# Substitutions in an antibody Fv against a DUF4873 domain-containing protein

The target is a DUF4873 domain-containing protein from Micromonosporaceae.

Target sequence, possibly one domain of the protein: MTAYSGPATLVLPDGTEHQVILAARIEPGGAIRRWSGLCDADGQTLWDALNAATPAVLRLQDGREGRALFQADGSFSGSGPAPFE

Starting Fv, numbered sequentially along its heavy (H:) and light (L:) chains: VH: DVQLQESGPSLVKPSQTLSLTCSVTGDSIDKRIWSWIRKFPGNRLEYMGYVAIWDEAGYNPSLKSRISITRDTSKNQYYLDLNSVTTEDTATYYCANLSRSYWGQGTLVTVSA VL: DIVLTQSPATLSVTPGNSVSLSCRASQSVSSFLHWYQQKSHESPRLLIKYASTLESGIPSRFSGSGSGTDFTLSINSVETEDFGMYFCQQSQSWPYTFGGGTKLEIK

Co-folded model of the target and the binder:
């Protein structure tokens, strides 16, 4: 699978969990290890994710997890393997 | 301030396609996930589906064969198409973003012969 | 689909008194339960997110509690502006679902 769209749990480094909808893709360009997307969460949650000491976790409904670095607008880049490939 | 406004016909005949537009001002639709939600007579609410970047969409399984949600970032609009409507599709239709608590004012669509 | 059952269907209250509205889920939604108010001719307004977190700008007389399957919205000292419909909504599982609503009306 080269894309994911749907519900997920955003887990911040402090352990708090936030239900979100996200859209993510494996970025084209040969290397399939890079992935990025958009996570729709409230502004405070995104600010907390941006300022966290470690990447936040995106947990898919089937339990697979990926780590991601967020911007305040909700865009993110994967930090490690995509949880949906 | 962000504003969402639904537009489209208020009356649709059975078997036709219900088509609505949500116009968004004050925010770029390219950076959010946008939803359609409807309220039936009797106050029952149903989350219909959403559209995201790259036109990724997800739909309530109850509507999956009939629903399409699309967007046009150049117009800052997103759309609902609901095919093959029946009188059971009579409802007030809202465009929304739940995570930011943005809602349109709603538009009543009546499906009647 | 997760069914959310709200009770009572209608709640009559004299302004100044306090009320509690119930939402029960057919299976656990953890804390992923949200409360909305909808007044006549208005769109829904988020009151409480994640069972107990008050949304910015919402009066502190509103509070939420519960986890798993049983949730309560409490309104301390109801004001005349509080009359209308109240809905719970779950985001634990797709598709997201809403409760059938509780109508809060003047006694």
């Amino acid at each position: 699978m080269t894309a994911y769209s749907g519900p997920a749990t955003l887990v911040l480094p402090d352990g708090t969990e936030h239900q979100v909808i996200l859209a993510a893709r494996i970025e084209p360009g040969g290397a399939i290890r890079r992935w990025s997307g958009l996570c729709d969460a409230d502004g405070q949650t995104l600010w907390d994710a941006l300022n966290a000491a470690t990447p936040a976790v995106l947990r898919l409904q089937d339990g697979r997890e990926g780590r991601a670095l967020f911007q305040a607008d909700g865009s993110f880049s994967g930090s490690g393997p995509a949880p949906f490939e | 301030d962000v504003q969402l406004q639904e537009s489209g016909p208020s009356l649709v005949k059975p078997s036709q396609t219900l088509s609505l537009t949500c116009s968004v001002t004050g925010d770029s639709i390219d950076k959010r996930i946008w939803s359609w939600i409807r309220k039936f007579p009797g106050n029952r609410l149903e989350y219909m589906g959403y559209v995201a970047i790259w036109d990724e969409a997800g739909y309530n399984p109850s509507l999956k064969s009939r629903i399409s949600i699309t967007r046009d970032t150049s117009k800052n609009q997103y759309y609902l198409d609901l095919n093959s409507v029946t009188t059971e599709d009579t409802a007030t239709y809202y465009c929304a973003n739940l995570s930011r608590s943005y809602w349109g004012q709603g538009t009543l669509v009546t499906v009647s012969a | 689909d997760i069914v959310l059952t709200q009770s009572p269907a209608t709640l009559s209250v004299t302004p100044g008194n306090s009320v509690s509205l119930s939402c029960r889920a057919s299976q656990s939604v953890s804390s992923f339960l949200h409360w909305y108010q909808q007044k006549s001719h208005e769109s829904p307004r988020l009151l409480i997110k994640y069972a107990s977190t008050l949304e910015s700008g919402i009066p502190s007389r509103f509070s939420g509690s519960g986890s798993g399957t049983d949730f309560t919205l409490s309104i301390n000292s109801v004001e005349t502006e509080d009359f209308g419909m109240y809905f719970c909504q779950q985001s634990q599982s797709w598709p997201y679902t809403f409760g059938g609503g509780t109508k809060l009306e003047i006694k």

Every structure and binding outcome here comes from prediction, not measurement.

Design 1. The substitution is L:Trp94 to Phe in CDR-L3, where the tryptophan rests against target Pro7. The design ranks lower than the starting Fv, which remains the parent sequence. Phenylalanine still meets Pro7, but proline packs well against broad aromatic faces, and the smaller ring probably covers it less fully.

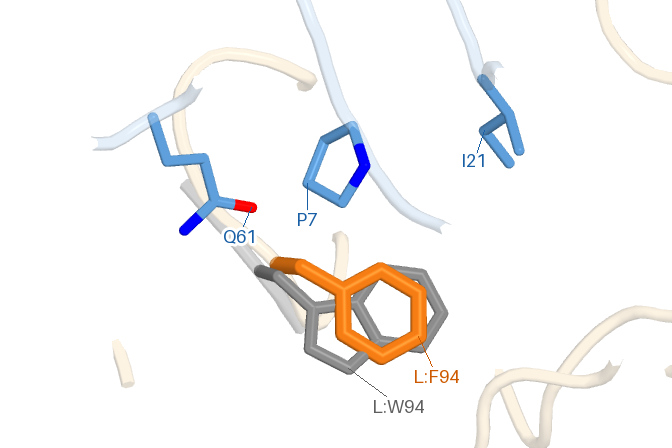
L:Trp94 to Phe is shown near target Pro7, Ile21 and Gln61, with the old side chain gray, the new one orange and the target residues blue. Throughout, dashed lines are the polar contacts of just the one model drawn; the text goes by what most predictions agree on, which may be fewer bonds.

Design 2. H:Tyr50 to Phe in CDR-H2 is paired with H:Ser99 to Lys in CDR-H3. The tyrosine hydrogen-bonds to target Ser5 and the backbone of Ser5 and Gly6, and lies against Ile21. The serine hydrogen-bonds to target Asp40 and contacts Ala41. The predicted effect is negative, and neither substitution is kept. H:Phe50 touches target Gly6 and Ile21 but has no hydroxyl for hydrogen bonding. H:Lys99 trades the Asp40 bond for one to the backbone of target Gln19, and H:Glu56 loses its salt bridge to target Arg25. The lost polar contacts are a likely cause, though either substitution could be responsible.

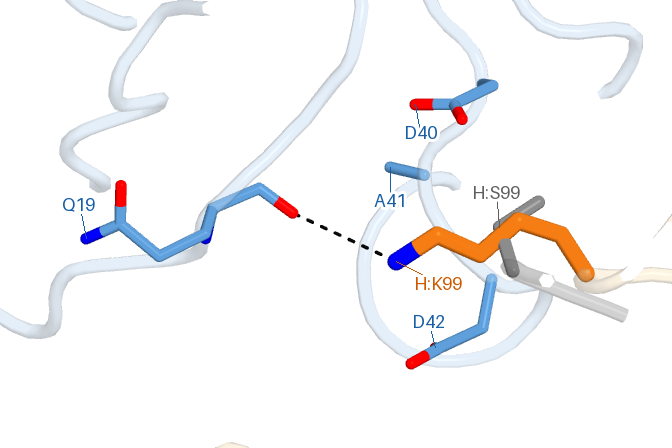
H:Ser99 to Lys is shown with target Gln19, Asp40, Ala41 and Asp42.

Design 3. H:Asp30 to Met changes a CDR-H1 residue that only grazes target Leu38, while H:Tyr50 to Ser replaces the side chain spanning target Ser5, Gly6 and Ile21. This design ranks far lower and is dropped. No reliable binding pose emerges, so its contacts are unknown. Serine has a hydroxyl but is probably too short to place it where tyrosine does, and the methionine may also contribute.

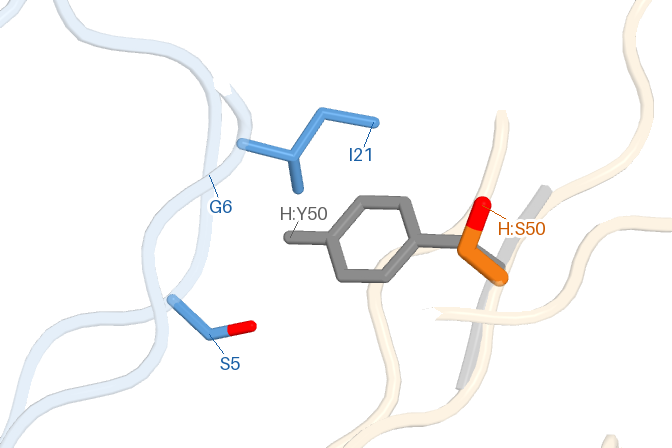
H:Tyr50 to Ser is shown with target Ser5, Gly6 and Ile21.

Design 4. The substitutions are H:Ile53 to Met in CDR-H2 and L:Phe32 to Val in CDR-L1. The isoleucine sits against target Gly37 and Leu38, and the phenylalanine against target Glu17 and Gln19. The predicted effect is strongly negative, so the parent sequence stands. The modelled complex is too uncertain to interpret. Valine may leave a gap where the ring was, or flexible methionine may fit poorly, and the pairing cannot separate these explanations.

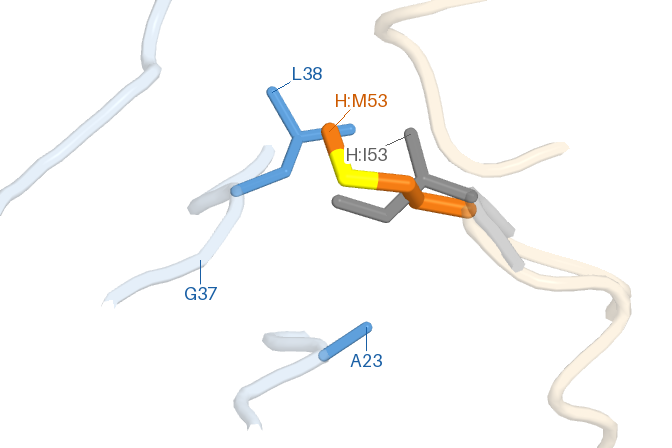
H:Ile53 to Met is shown with target Ala23, Gly37 and Leu38.

Design 5. H:Glu56 to Leu replaces a CDR-H2 residue that contacts target Ser5 and Ala23 and forms a salt bridge with Arg25. The design ranks higher and becomes the parent sequence. Leucine gives up the salt bridge, keeps both other contacts and adds target Ala3. Nearby, H:Tyr50 gains packing against target Ser5, while H:Ile53 loses target Gly37. The small side chains on these target strands probably offer a shallow, largely nonpolar seat for leucine. An exposed salt bridge can be worth little, because water already solvates both charges well.

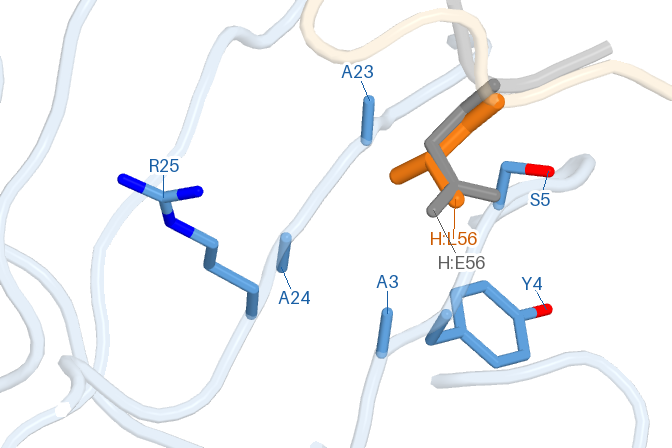
H:Glu56 to Leu is shown among target residues including Ala3, Ser5, Ala23 and Arg25.

Design 6. L:Ser93 to Gly removes a CDR-L3 side chain at a position that just brushes target Gln61. The ranking is essentially unchanged, and the parent sequence keeps serine. Glycine makes no consistent target contact. Elsewhere, H:Ile53 regains target Gly37 and H:Ile33 loses target Leu22. The serine seems to contribute little.

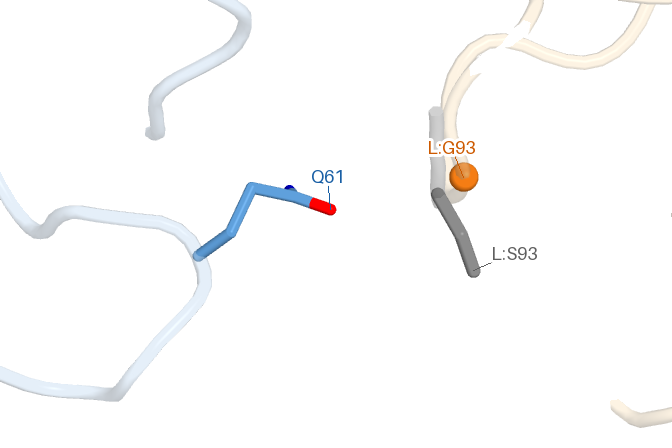
L:Ser93 to Gly is shown with target Gln61.

Design 7. L:Ser31 to Lys in CDR-L1 accompanies L:Gln92 to Lys in CDR-L3. The serine has no stable contact with the target, and the glutamine only skims target Gln61. Here the predicted effect is positive, and both lysines enter the parent sequence. L:Lys31 also lacks a stable contact, L:Lys92 lightly touches target Gln19 and Gln61, and H:Ile53 recovers target Gly37. These small changes do not clearly explain the gain. Added positive charge may complement a target site that includes Glu17, Asp40, Asp42 and Asp73, but neither lysine can be credited alone.

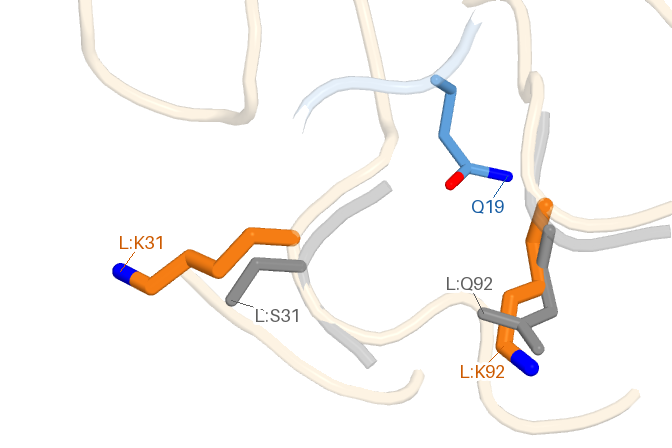
L:Gln92 to Lys and L:Ser31 to Lys are shown with target Gln19.

Design 8. L:Ser93 to Gly is now made alongside the two lysines, with the serine still in marginal contact with target Gln61. The design ranks about level with the parent sequence and is not adopted. Glycine retains the faint contact, and H:Arg100 gains packing against target Asp42. Again, the serine side chain appears dispensable.

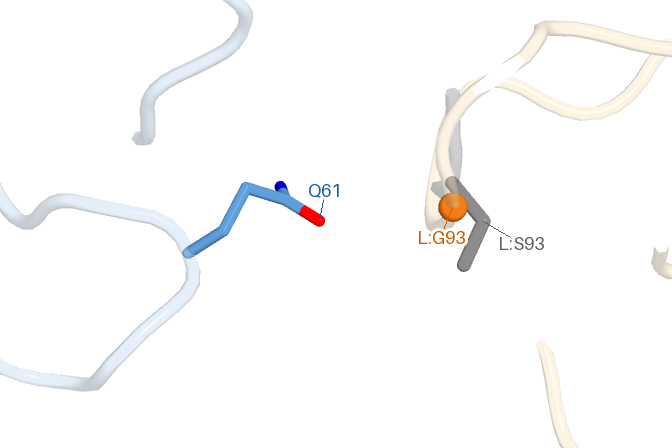
L:Ser93 to Gly is shown beside target Gln61.

Design 9. L:Ser91 to Asp is combined with L:Ser93 to Gly, both in CDR-L3. L:Ser91 lies against target Gln19 and hydrogen-bonds to it through its own backbone, while L:Ser93 grazes target Gln61. The pair ranks higher and is carried forward. Both positions keep their contacts, and shifts appear in the heavy chain. H:Lys31 now packs against target Asp73 and H:Arg32 against target Asp40. H:Ser99 moves its hydrogen bond to the Asp40 backbone, and H:Ile53 loses target Gly37. Since glycine alone is neutral in design 8, the aspartate probably drives the gain, by itself or with glycine. It may subtly alter how the Fv sits on the target, as its own contacts offer no explanation.

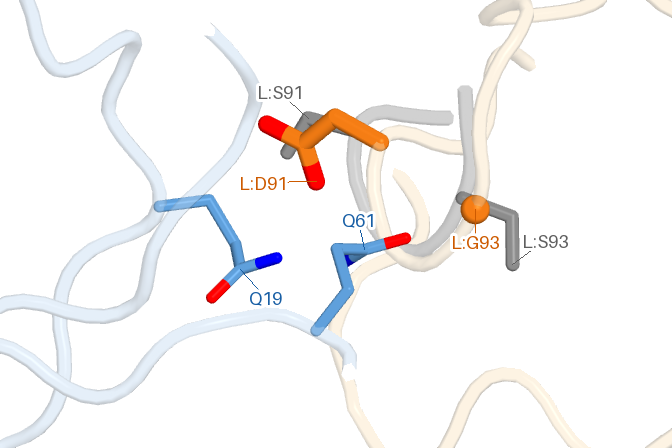
L:Ser91 to Asp and L:Ser93 to Gly are shown with target Gln19 and Gln61.

Design 10. L:Tyr50 to Asn in CDR-L2 comes with L:Lys92 to His. The tyrosine covers target His18 and Gln19 and hydrogen-bonds to the Gln19 backbone. In the current parent sequence, the lysine's backbone bonds to target Gln61. The predicted effect is roughly neutral, and neither substitution is retained. L:Asn50 only brushes target His18, and L:His92 only brushes target Gln19. H:Arg100 loses a salt bridge to target Asp40, while H:Ser99 returns to the Asp40 side chain and H:Ile53 regains target Gly37. The lost contacts may be less valuable than they look, or the other changes may compensate.

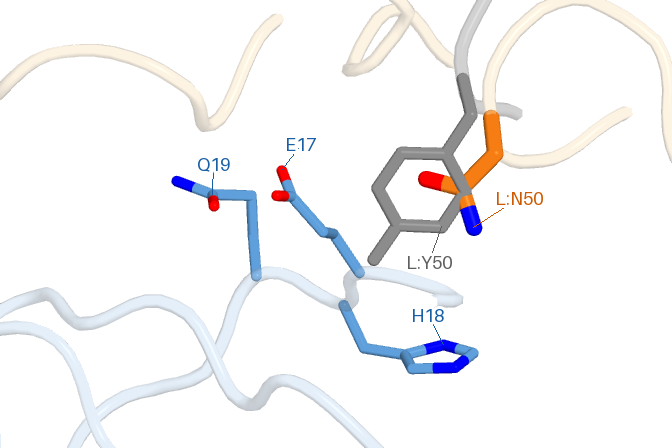
L:Tyr50 to Asn is shown with target Glu17, His18 and Gln19.

Design 11. L:Gly93 to Ala adds a methyl group where glycine just reaches target Gln61. The ranking hardly moves, so glycine stays. Alanine makes the same slight contact, suggesting that the extra backbone freedom of glycine is unnecessary here.

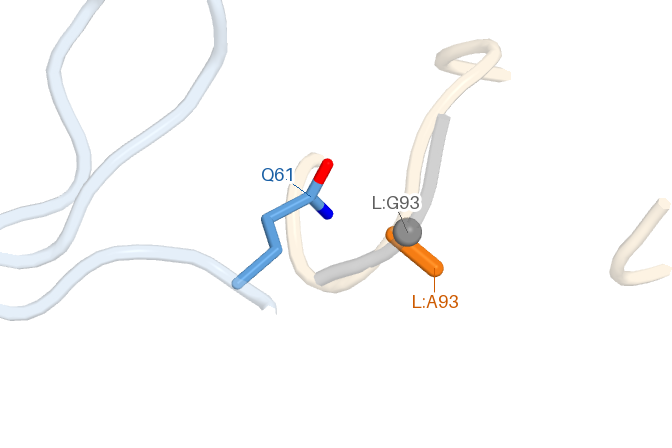
L:Gly93 to Ala is shown with target Gln61.

Design 12. This design combines H:Tyr50 to Ile with H:Ile53 to Thr. The tyrosine hydrogen-bonds to target Ser5 and the Gly6 backbone and packs against Ser5 and Ile21, while the isoleucine contacts target Leu38. It ranks lower and is set aside. H:Ile50 keeps only target Ile21, and H:Thr53 scarcely reaches target Ala23 and Leu38. The H:Ala57 backbone gains a bond to target Ser5, but H:Lys31 loses its packing and salt bridge with target Asp73. Losing the tyrosine's hydrogen bonds and loosening the nonpolar contact with Leu38 could both matter.

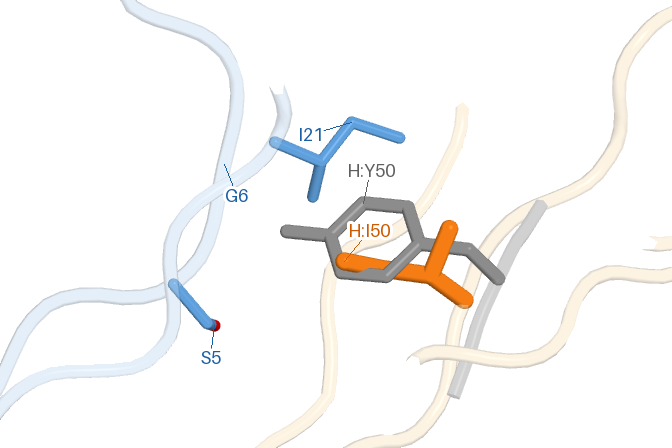
H:Tyr50 to Ile is shown with target Ser5, Gly6 and Ile21.

Design 13. H:Ile53 to Leu changes the branching of the side chain that meets target Leu38. There is no appreciable predicted effect, and isoleucine is retained. Leucine makes the same contact, so nonpolar bulk of this size seems to matter more than its exact shape.

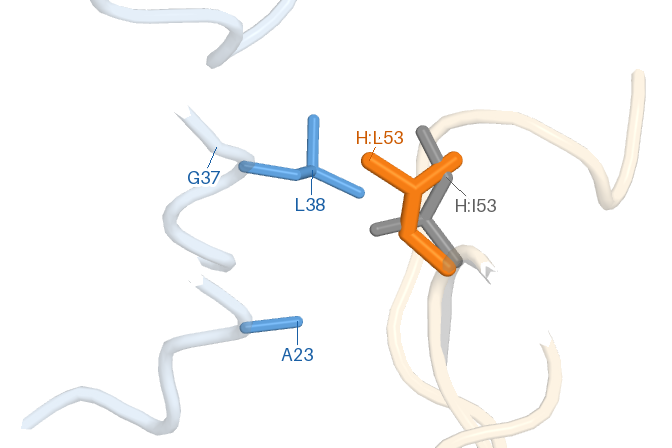
H:Ile53 to Leu is shown with target Ala23, Gly37 and Leu38.

Design 14. H:Ala57 to Ser adds a hydroxyl to a CDR-H2 residue that lightly touches target Ser5. The design ranks about the same, leaving the parent sequence as it is. H:Ser57 hydrogen-bonds to target Ser5, but through its backbone. That bond may merely replace one to water, giving little net benefit.

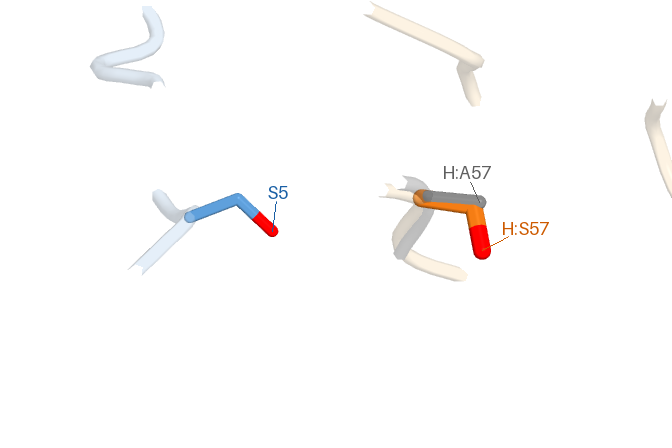
H:Ala57 to Ser is shown with target Ser5.

Design 15. H:Tyr50 to Asp and H:Ile53 to Val shorten two CDR-H2 side chains. The first engages target Ser5, Gly6 and Ile21, and the second target Leu38. A large negative predicted effect rules the pair out. H:Asp50 only grazes target Ile21, and H:Val53 only grazes target Ala23 and Leu38. Packing by H:Lys31 and H:Arg32 is lost, as is the salt bridge from H:Arg100 to target Asp40. Aspartate probably leaves a gap and puts a charge beside nonpolar Ile21, although valine may share the cost.

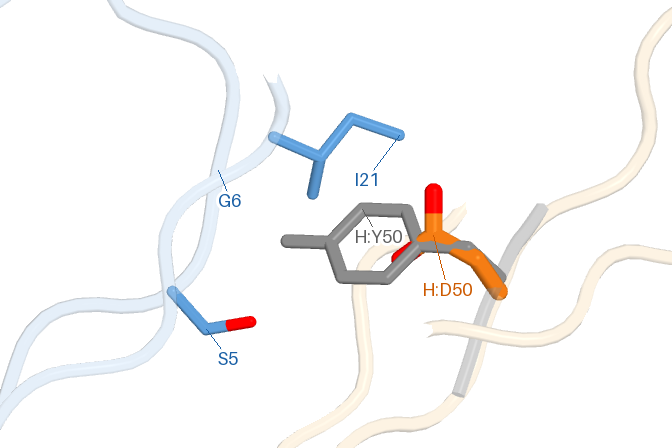
H:Tyr50 to Asp is shown with target Ser5, Gly6 and Ile21.

Design 16. In CDR-L3, L:Lys92 to Trp is paired with L:Tyr96 to Gln. The lysine's backbone bonds to target Gln61, and the tyrosine rests on target Pro7 and Ile21. The result ranks far lower and is discarded. L:Trp92 preserves the backbone bond, whereas L:Gln96 loses target Pro7 and hardly reaches Ile21. H:Arg32 and H:Arg100 also lose their packing and salt bridge, respectively, with target Asp40. Loss of aromatic cover over a nonpolar patch is a plausible cause, but the tryptophan's bulk cannot be excluded.

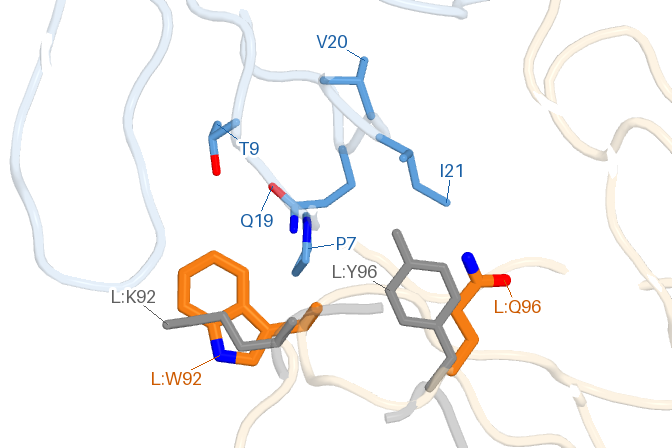
L:Lys92 to Trp and L:Tyr96 to Gln are shown with target residues including Pro7, Gln19 and Ile21.

Design 17. H:Ser101 to Thr changes a CDR-H3 residue with no consistent target contact. L:Lys92 to Gln restores the starting residue at a position whose backbone bonds to target Gln61. The ranking is about unchanged, and the parent sequence is kept. H:Thr101 likewise makes no lasting contact, and L:Gln92 loses the bond and just touches target Gln19. Unless the two substitutions offset each other, lysine is not essential at this position.

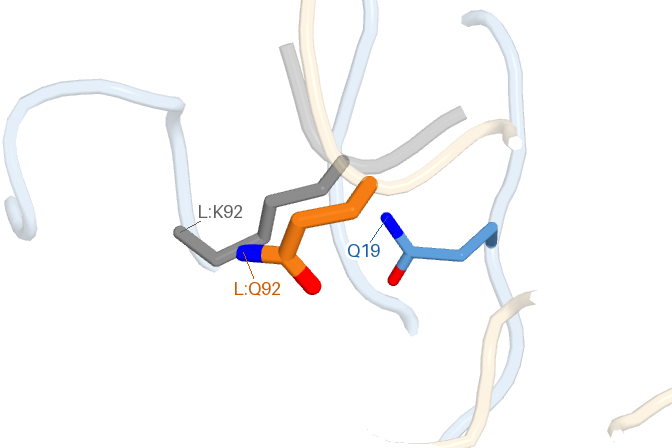
L:Lys92 to Gln is shown with target Gln19.

The best overall is design 9, which ranks far higher than the starting Fv and has a confidently predicted interface. It carries H:Glu56 to Leu, L:Ser31 to Lys, L:Ser91 to Asp, L:Gln92 to Lys and L:Ser93 to Gly.

Final sequence: VH: DVQLQESGPSLVKPSQTLSLTCSVTGDSIDKRIWSWIRKFPGNRLEYMGYVAIWDLAGYNPSLKSRISITRDTSKNQYYLDLNSVTTEDTATYYCANLSRSYWGQGTLVTVSA VL: DIVLTQSPATLSVTPGNSVSLSCRASQSVSKFLHWYQQKSHESPRLLIKYASTLESGIPSRFSGSGSGTDFTLSINSVETEDFGMYFCQQDKGWPYTFGGGTKLEIK

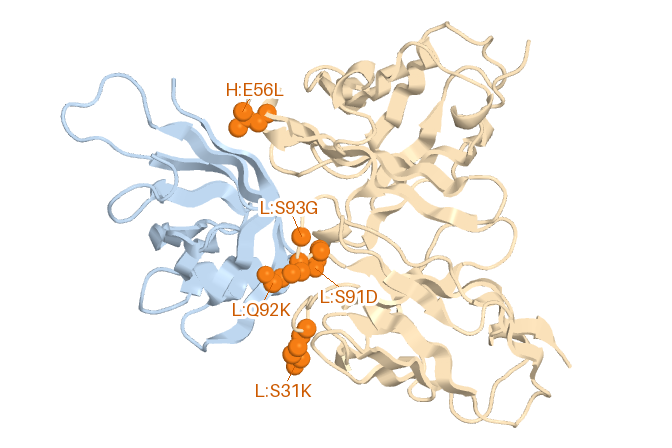
The whole final complex is shown with the target pale blue, the binder pale orange and the side chains that differ from the start as orange spheres.

The predictions favor aromatic and nonpolar side chains over this target's strands. The clearest evidence comes from single substitutions: leucine is preferred to glutamate at H:56, over target Ala3 and Ala23, and tryptophan to phenylalanine at L:94, over target Pro7. Paired substitutions also support keeping H:Tyr50, whose ring meets target Ile21 while its hydroxyl reaches Ser5 and Gly6, along with L:Tyr96 over target Pro7 and Ile21 and L:Phe32 beside target Glu17 and Gln19. Isoleucine or leucine suits H:53, against target Leu38.

Around this core, the favored model meets target Asp40 and Asp73 with basic and hydrogen-bonding groups from H:Lys31, H:Arg32, H:Asn97, H:Ser99, H:Arg100 and the H:Ile33 backbone, though none of these is tested alone. Aspartate appears favorable at L:91, as does the lysine pair at L:31 and L:92, although L:92 also seems to accept histidine or glutamine. Exchanges among small residues at L:93 and H:57 make little difference. What the predictions chiefly argue against is shrinking the aromatics at H:50, L:32, L:94 and L:96, since every design that does so ranks lower.